# Shaping a nanobody against a helical face of XD52_0841

A phenylalanine near the start of the target chain lies on a largely helical surface, where greasy side chains are bordered by aspartates and glutamates. That surface belongs to the bacterial UPF0122 protein XD52_0841, or possibly one domain of it, and the binder was a nanobody.

Target sequence: MKVDRFFVCLLIDFYGGLLTPNQREIMKLYYEDDLSLGEIAEEFGISRQAVYYTLKRGLNRLKRIEEKLGLVKRFIEHFTLFEEIKREIDAVLNGLPYESRVKLEAILGKIDGLIERGDLLV

Starting nanobody: QVQLQESGGGLVQAGGSLRLSCAGSGRTSSILGMAWFRQAPGKEREFVSSIILIIGKTVYRDSVKGRFTIARDNAANAVYLQMNSLKPEDTAVYYCAAGDAFSAGYYWGQGTQVTVSS

The two are predicted to dock like this:
């Protein structure tokens, strides 16, 4: 499958609760734990082809949900923008007077707090 | 474009520790996650560990779980891999990889050699 694995991991994180338990587990083993189709097939007692179709159906369902809701895309856009803001602040930090550096470092800390808690999205 | 630079490889006795670092440069603000892969001579490149940067979620290959730790370094789009209790079978070239929202593949570093002697 020609899909960025980190993007699929985010889809599972945001929407995995809307999949069947078997779909979610098989997708996590493949995309998060990097198990092969054969390894997953052996674990679930099913064929490699059945694993493949479960992955494909699960991925298509997650993509369809994301097409309607756009939560992962918005989360990535906000994360990317905040990382760019942090980089731009950091780039000027060493050239500033002490008082200005302290203020900008505090702003960087607030941005980091938002990113770490995941408060940017639901 | 994103450029990745690995460091920290070397020779160590079995049971020892090494810490690998990977620093990203260029347009790094769109990187969603970073990973470590390794390739031993005559074998295919295999996954070792990854971190999804925006949520802090880590994943480890079973054979390294409990011995290796991946974490984001506070120093700007860097990750490290702390490798403890190293075994001869951990000997490989270790590659840093990064994925972003806009491409279907990984950006790859040049690799760093880790050699564990018995």
């Amino acid at each position: 499958m020609k899909v960025d694995r980190f993007f699929v991991c985010l889809l599972i994180d945001f929407y995995g609760g809307l999949l069947t338990p078997n779909q979610r587990e098989i997708m996590k083993l493949y995309y998060e734990d990097d198990l092969s189709l054969g390894e997953i097939a052996e674990e679930f007692g099913i064929s490699r082809q059945a694993v493949y179709y479960t992955l494909k159906r699960g991925l298509n369902r997650l993509k369809r949900i994301e097409e309607k809701l756009g939560l992962v895309k918005r989360f990535i856009e906000h994360f990317t923008l905040f990382e760019e803001i942090k980089r731009e602040i950091d780039a000027v930090l060493n050239g500033l007077p002490y008082e200005s550096r302290v203020k900008l470092e505090a702003i960087l800390g607030k941005i980091d707090g938002l990113i770490e808690r995941g408060d940017l999205l639901v | 474009q994103v450029q990745l630079q690995e460091s920290g490889g070397g020779l160590v006795q079995a049971g020892g520790s090494l810490r690998l670092s990977c620093a990203g440069s260029g347009r790094t603000s769109s990187i969603l996650g970073m990973a470590w892969f390794r390739q031993a001579p005559g074998k295919e490149r295999e996954f070792v560990s990854s971190i999804i940067l925006i949520i802090g979620k880590t994943v480890y290959r079973d054979s390294v779980k409990g011995r290796f730790t991946i974490a984001r370094d506070n120093a700007a789009n860097a990750v490290y891999l702390q490798m403890n209790s190293l075994k001869p079978e951990d000997t490989a070239v270790y590659y840093c990889a990064a994925g972003d929202a806009f491409s279907a593949g990984y950006y790859w570093g040049q690799g760093t050699q880790v050699t564990v002697s018995s």

All structures and outcomes here were computed, with each effect judged by how a prediction model rated the interface. Nanobody numbering is sequential along the chain, and target residues are always identified as such. Each variant was built on and compared with the baseline, the best design up to that point.

## CDR2 and the target's hydrophobic patch

The first variant swapped Ser29 to Val in CDR1 and Ile54 to Phe in CDR2, and was computed to be unfavorable. Ser29 had hydrogen-bonded to target Glu84, while Ile54 had rested against target Leu10, Phe75 and Phe79. The variant could not be placed reliably, so neither the lost hydroxyl nor the bulkier ring could be singled out.

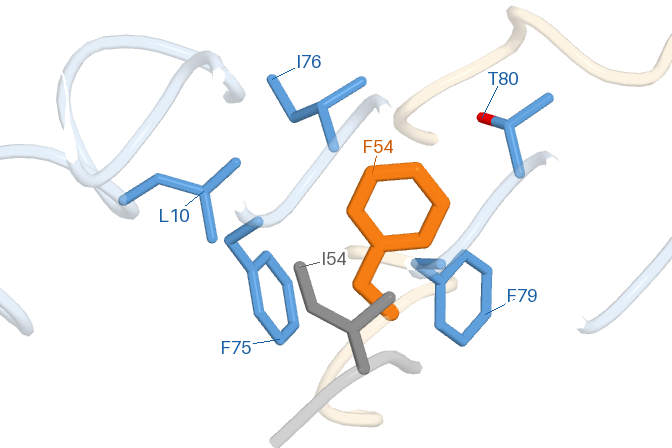
Ile54 to Phe near target Leu10, Phe75 and Phe79, with the old side chain gray, the new one orange and the target's residues blue. Only one of the repeated predictions is pictured each time, with dashes for its possible hydrogen bonds; the text goes by what most predictions agree on, which may be fewer bonds.

Swapping Ile54 to Pro on its own was computed to be strongly favorable, and became the baseline. Proline kept target Phe75 and Phe79 but gave up target Leu10, while Leu32 and Ser50 left target Phe6. Extra contact hardly explained the gain. More plausibly, proline's compact ring restrained the loop in a shape suited to the aromatic pair.

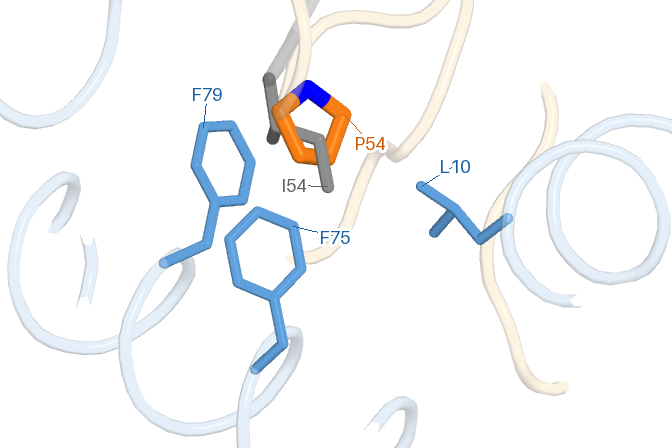
Ile54 to Pro beside target Leu10, Phe75 and Phe79.

## CDR2 and CDR3 around the acidic rim

Val59 to Lys, together with Ala101 to Asp, was computed to be unfavorable. Val59 had touched target Glu32 and Asp33; lysine formed a salt bridge with the former and lost the latter. Position 101 only grazed target Ile76 either way. An exposed salt bridge often barely repays the cost of shedding water, though the aspartate may also have been responsible.

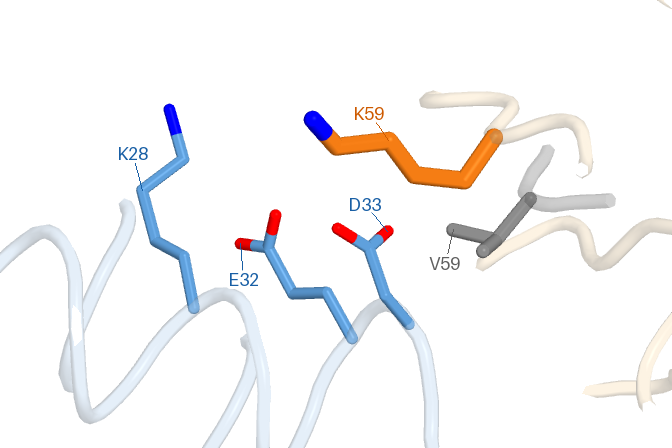
Val59 to Lys near target Lys28, Glu32 and Asp33.

Val59 to Phe with Gly99 to Lys was computed to be favorable, and both swaps were carried forward. Phe59 kept target Glu32 and traded target Asp33 for Cys9. Where glycine had only brushed target Phe6, Lys99 lay against both that ring and target Asp4, a plausible fit for a greasy stem with a charged tip.

The pose also shifted, bringing Ser50 and Ile52 onto target Phe6 and breaking the salt bridges from Lys57 to target Glu32 and Arg72 to target Glu83. Neither swap could be credited alone.

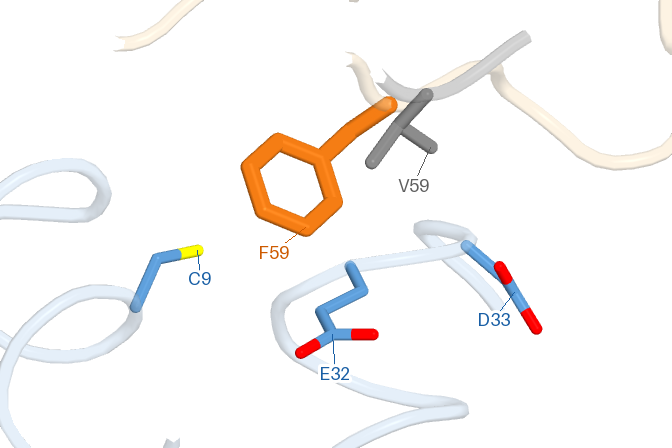
Val59 to Phe beside target Cys9, Glu32 and Asp33.

Combining Ser50 to Phe with Lys99 to Val gave a variant computed to be unfavorable. Phe50 extended serine's contact with target Phe6 to target Arg5 and Cys9. However, Val99 no longer reached target Asp4, and Tyr106 lost target Phe6. Crowding around that ring or removal of the lysine could each have contributed.

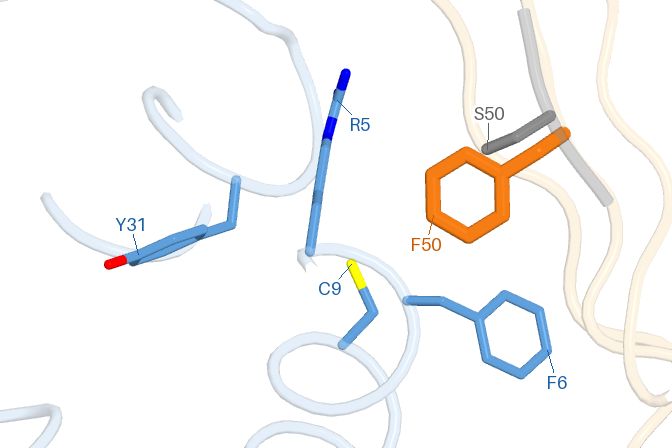
Ser50 to Phe among target Arg5, Phe6, Cys9 and Tyr31.

## The loops along the target's later helix

Phe102 to Tyr, in CDR3, was computed to be neutral and was not kept. Phenylalanine had lain across target Ile76, Glu77 and Thr80. Tyrosine hydrogen-bonded to the threonine but lost the other contacts, apparently an even trade.

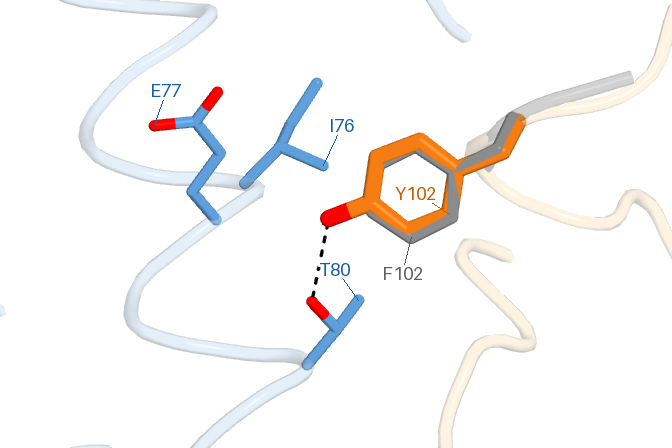
Phe102 to Tyr beside target Ile76, Glu77 and Thr80.

The pair Arg27 to Leu and Gly56 to Asn was computed to be favorable and joined the baseline. Neither original residue had held a steady contact. Afterward, Leu27 merely skimmed target Arg87 and Asn56 still had no lasting partner. The contacts left the gain unexplained, although altered loop shape or removal of a positive charge near that arginine was possible.

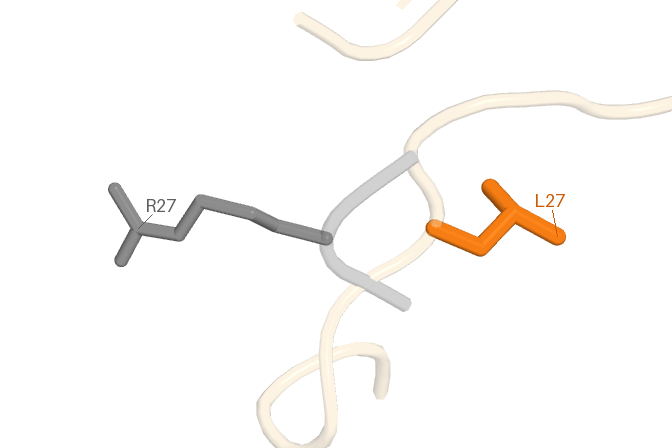
Arg27 to Leu, with no target residue close enough to be drawn.

On this baseline, Phe102 to Tyr was tried again and was computed to be neutral. Phenylalanine now leaned on target Thr80, whereas tyrosine only brushed that residue and target Ile76 and Glu77. The hydroxyl offered no evident advantage in either setting, and Phe102 stayed.

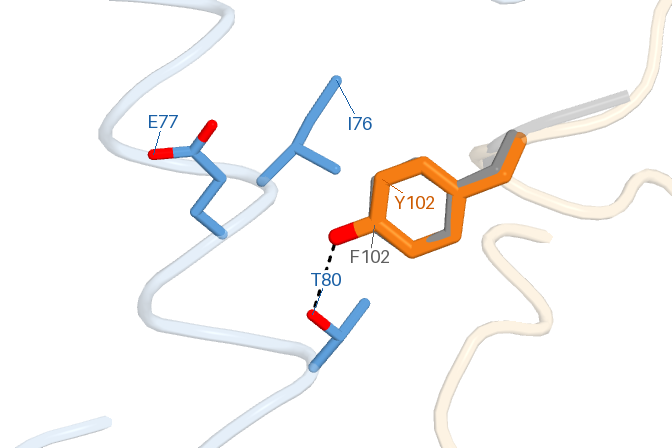
Phe102 to Tyr on the updated baseline, near target Ile76, Glu77 and Thr80.

Ser29 to Arg with Leu53 to Phe made no appreciable computed difference and was set aside. Serine had sat against target Glu83 and Glu84, yet arginine found no steady partner despite its complementary charge. Phe53 touched target Phe79 more lightly than leucine had. New contacts elsewhere, including a hydrogen bond from Tyr106 to target Asp4, may have compensated.

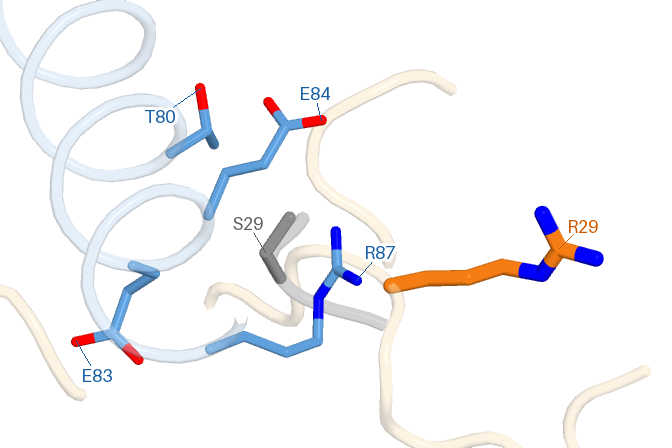
Ser29 to Arg near target Thr80, Glu83, Glu84 and Arg87.

## The CDR2 strands and the CDR1 edge

Phe59 to Tyr was computed to be neutral, leaving the baseline unchanged. Both rings met target Cys9 and Glu32, suggesting room for a hydroxyl but little use for it. Ile52 lost target Cys9, Lys99 lost target Asp4 and Tyr106 lost target Phe6, all without a net penalty.

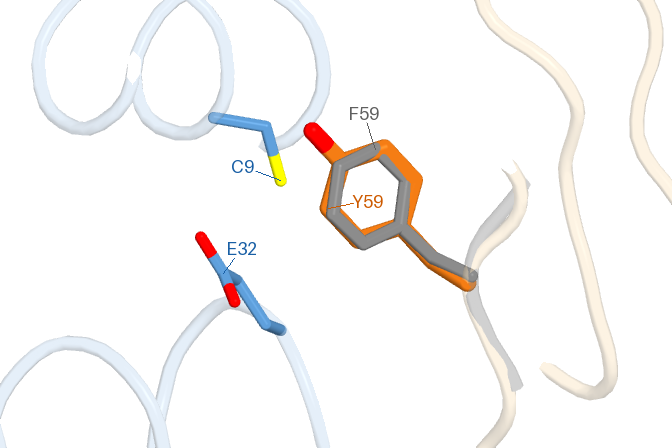
Phe59 to Tyr beside target Cys9 and Glu32.

Trimming Ser29 to Ala and Ile51 to Val was also computed to be neutral, and neither swap was retained. Alanine preserved the contacts with target Glu83 and Glu84, so serine's hydroxyl seemed dispensable. Position 51 remained at the fringe of target Phe6.

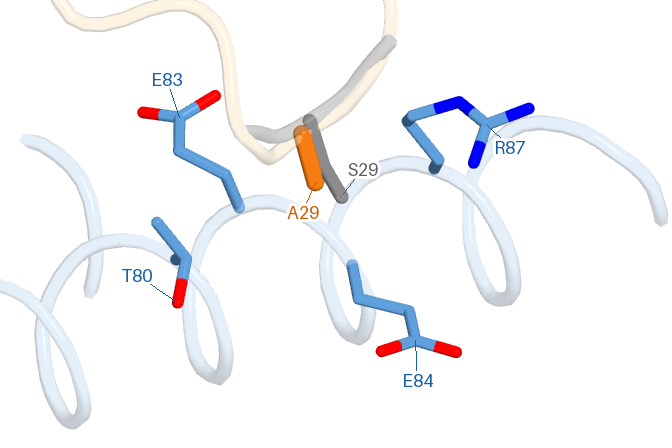
Ser29 to Ala near target Thr80, Glu83, Glu84 and Arg87.

For Ile51 to Tyr with Ile52 to Met, the computed effect was negligible, and both isoleucines stayed. Even tyrosine only grazed target Phe6 from position 51. Methionine reproduced Ile52's contacts with target Phe6, Cys9 and Leu10, as a flexible hydrophobic chain of similar volume might be expected to do.

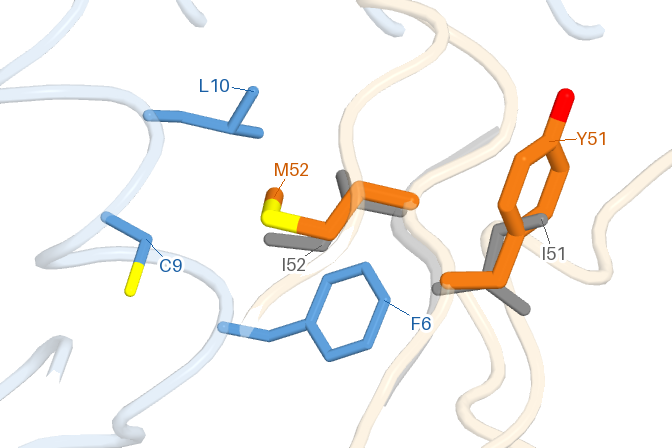
Ile52 to Met and Ile51 to Tyr near target Phe6, Cys9 and Leu10.

Ser29 to Phe alone was computed to be neutral and was not adopted. The ring added target Thr80 to serine's contacts with target Glu83 and Glu84, while Lys99 lost target Asp4. This polar edge appeared to accommodate bulk without rewarding it.

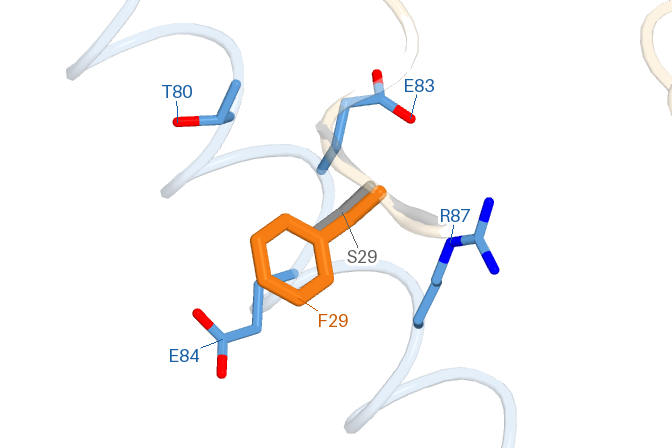
Ser29 to Phe beside target Thr80, Glu83, Glu84 and Arg87.

## CDR1 and the base of CDR3

A variant carrying Ser29 to Asp and Tyr106 to Val was computed to be strongly unfavorable. Asp29 kept serine's neighbors and formed a salt bridge with target Arg87, but also put negative charge beside target Glu84. Val106 met target Val3 instead of Phe6. In the framework, Arg61 lost its salt bridge to target Asp34, and Asp62 its backbone hydrogen bond to target Asp33. Either swap might have driven the decline.

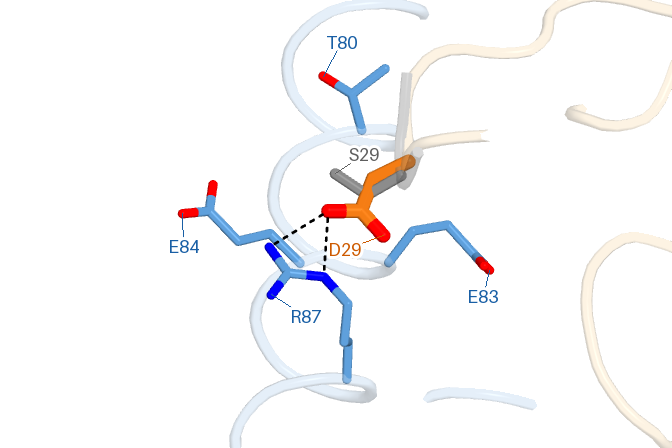
Ser29 to Asp among target Thr80, Glu83, Glu84 and Arg87.

Leu27 to Tyr plus Tyr106 to Leu was computed to be unfavorable. Tyr27 lost leucine's faint contact with target Arg87, while Leu106 still reached target Phe6. Leucine may have been an imperfect substitute for an aromatic ring, but the accompanying swap left that uncertain.

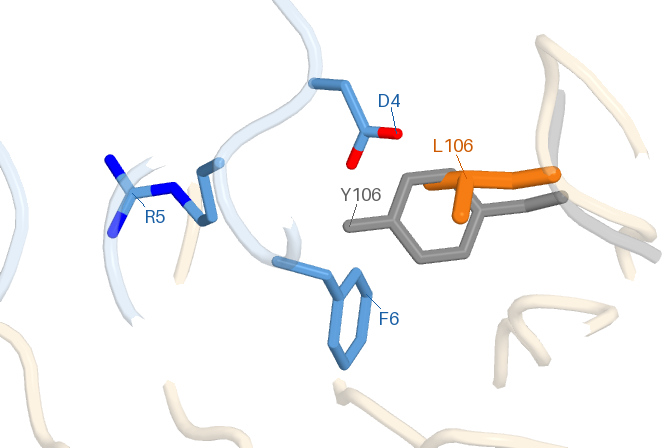
Tyr106 to Leu near target Asp4, Arg5 and Phe6.

By itself, Tyr106 to Thr was computed to be strongly unfavorable. Like valine, threonine exchanged target Phe6 for Val3, and the same framework bonds to target Asp33 and Asp34 disappeared. A new hydrogen bond from Ser29 to target Arg87 did not make up for this.

This swap isolated position 106 and suggested that the valine could have accounted for the earlier large decline. Since Tyr106 had lost its Phe6 contact harmlessly in the Tyr59 variant, its bulk probably also helped set how the nanobody sat.

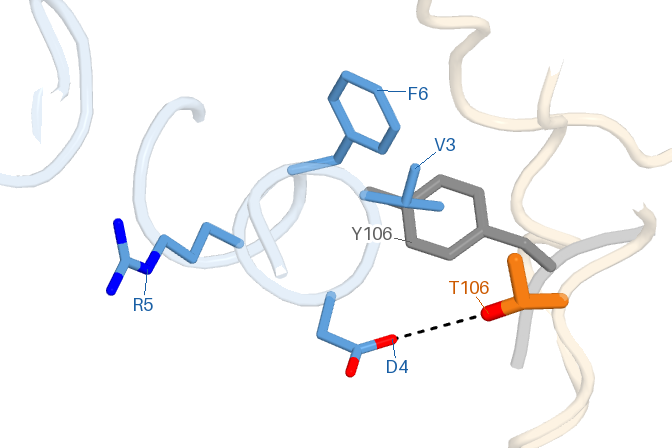
Tyr106 to Thr near target Val3, Asp4, Arg5 and Phe6.

## The center of the hydrophobic face

Gly33 to Ala with Ile52 to Trp was computed to be strongly unfavorable. Gly33 had lain just within reach of target Phe6, and Ile52 had nestled against target Phe6, Cys9 and Leu10. No trustworthy arrangement emerged for the variant. Overfilling was a reasonable guess, because both swaps added bulk and the smaller methionine had been tolerated at 52.

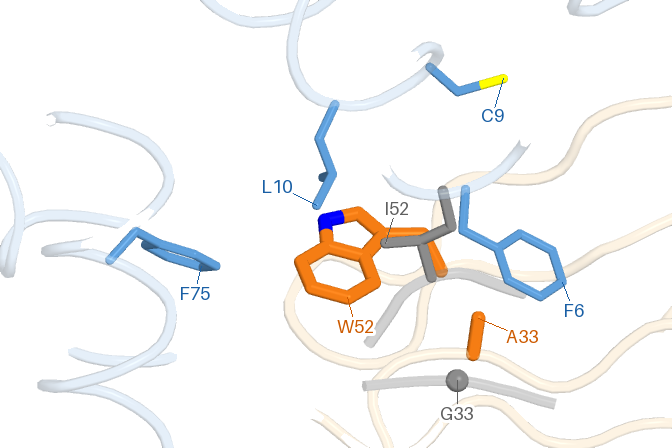
Ile52 to Trp and Gly33 to Ala near target Phe6, Cys9, Leu10 and Phe75.

Pro54 to Asp with Ile55 to Thr was computed to be strongly unfavorable. Pro54 had covered target Phe75 and Phe79, and Ile55 had contacted target Leu10, Asp13 and Phe75. The model could not settle on a position for this variant. Polar groups would be costly to bury on that greasy patch, and proline's restraint was gone too, though the swaps were not separated.

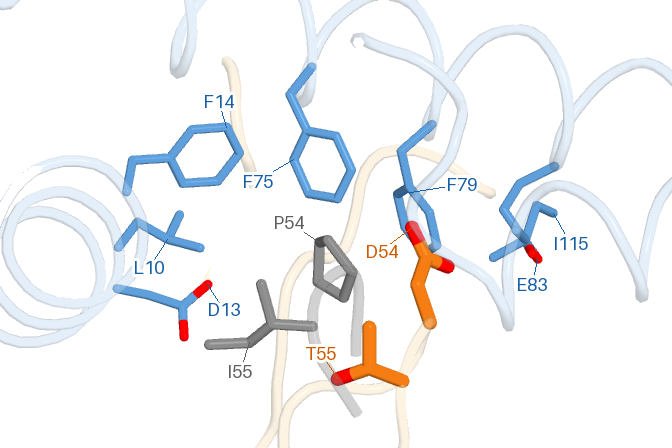
Pro54 to Asp and Ile55 to Thr, laid onto the earlier design's pose, near target Leu10, Asp13, Phe75 and Phe79.

## What this target wants from a binder

The best design carried Arg27 to Leu, Ile54 to Pro, Gly56 to Asn, Val59 to Phe and Gly99 to Lys. It was computed to be far more favorable than the start, with a confidently predicted interface.

Final nanobody: QVQLQESGGGLVQAGGSLRLSCAGSGLTSSILGMAWFRQAPGKEREFVSSIILPINKTFYRDSVKGRFTIARDNAANAVYLQMNSLKPEDTAVYYCAAKDAFSAGYYWGQGTQVTVSS

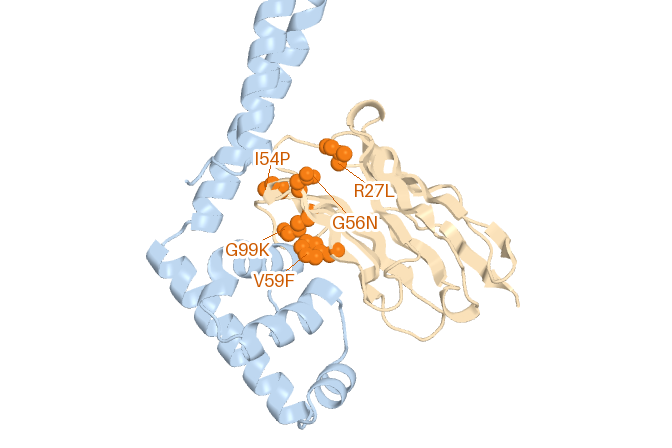
The final complex, with the target pale blue, the nanobody pale orange and side chains that differ from the start as orange spheres.

The predictions favored a compact, hydrophobic CDR2. Proline at 54, facing target Phe75 and Phe79, was the clearest single gain, and it was flanked by Leu53 and Ile55. Position 52 accepted isoleucine or methionine against target Phe6, Cys9 and Leu10, and position 59 accepted phenylalanine or tyrosine against target Cys9 and Glu32.

Around target Phe6, the predictions favored keeping the large aromatic Tyr106, alongside Lys99, whose benefit was seen only together with Phe59. At the acidic rim, the final model paired Lys57, Arg61 and Lys65 with target Asp13, Asp34 and Asp33, respectively, although those nanobody residues were never varied. Positions 29 and 51 were fairly permissive, and Leu27 and Asn56 helped as a pair for unclear reasons.

The predictions argued most directly against a short, branched side chain at 106. Paired swaps also cautioned against added bulk at 33, 50, 52 or 54, and against polar residues at 54 and 55. A new salt bridge or hydrogen bond was no guarantee of improvement, and the favored designs kept a close hydrophobic fit with the target's phenylalanines.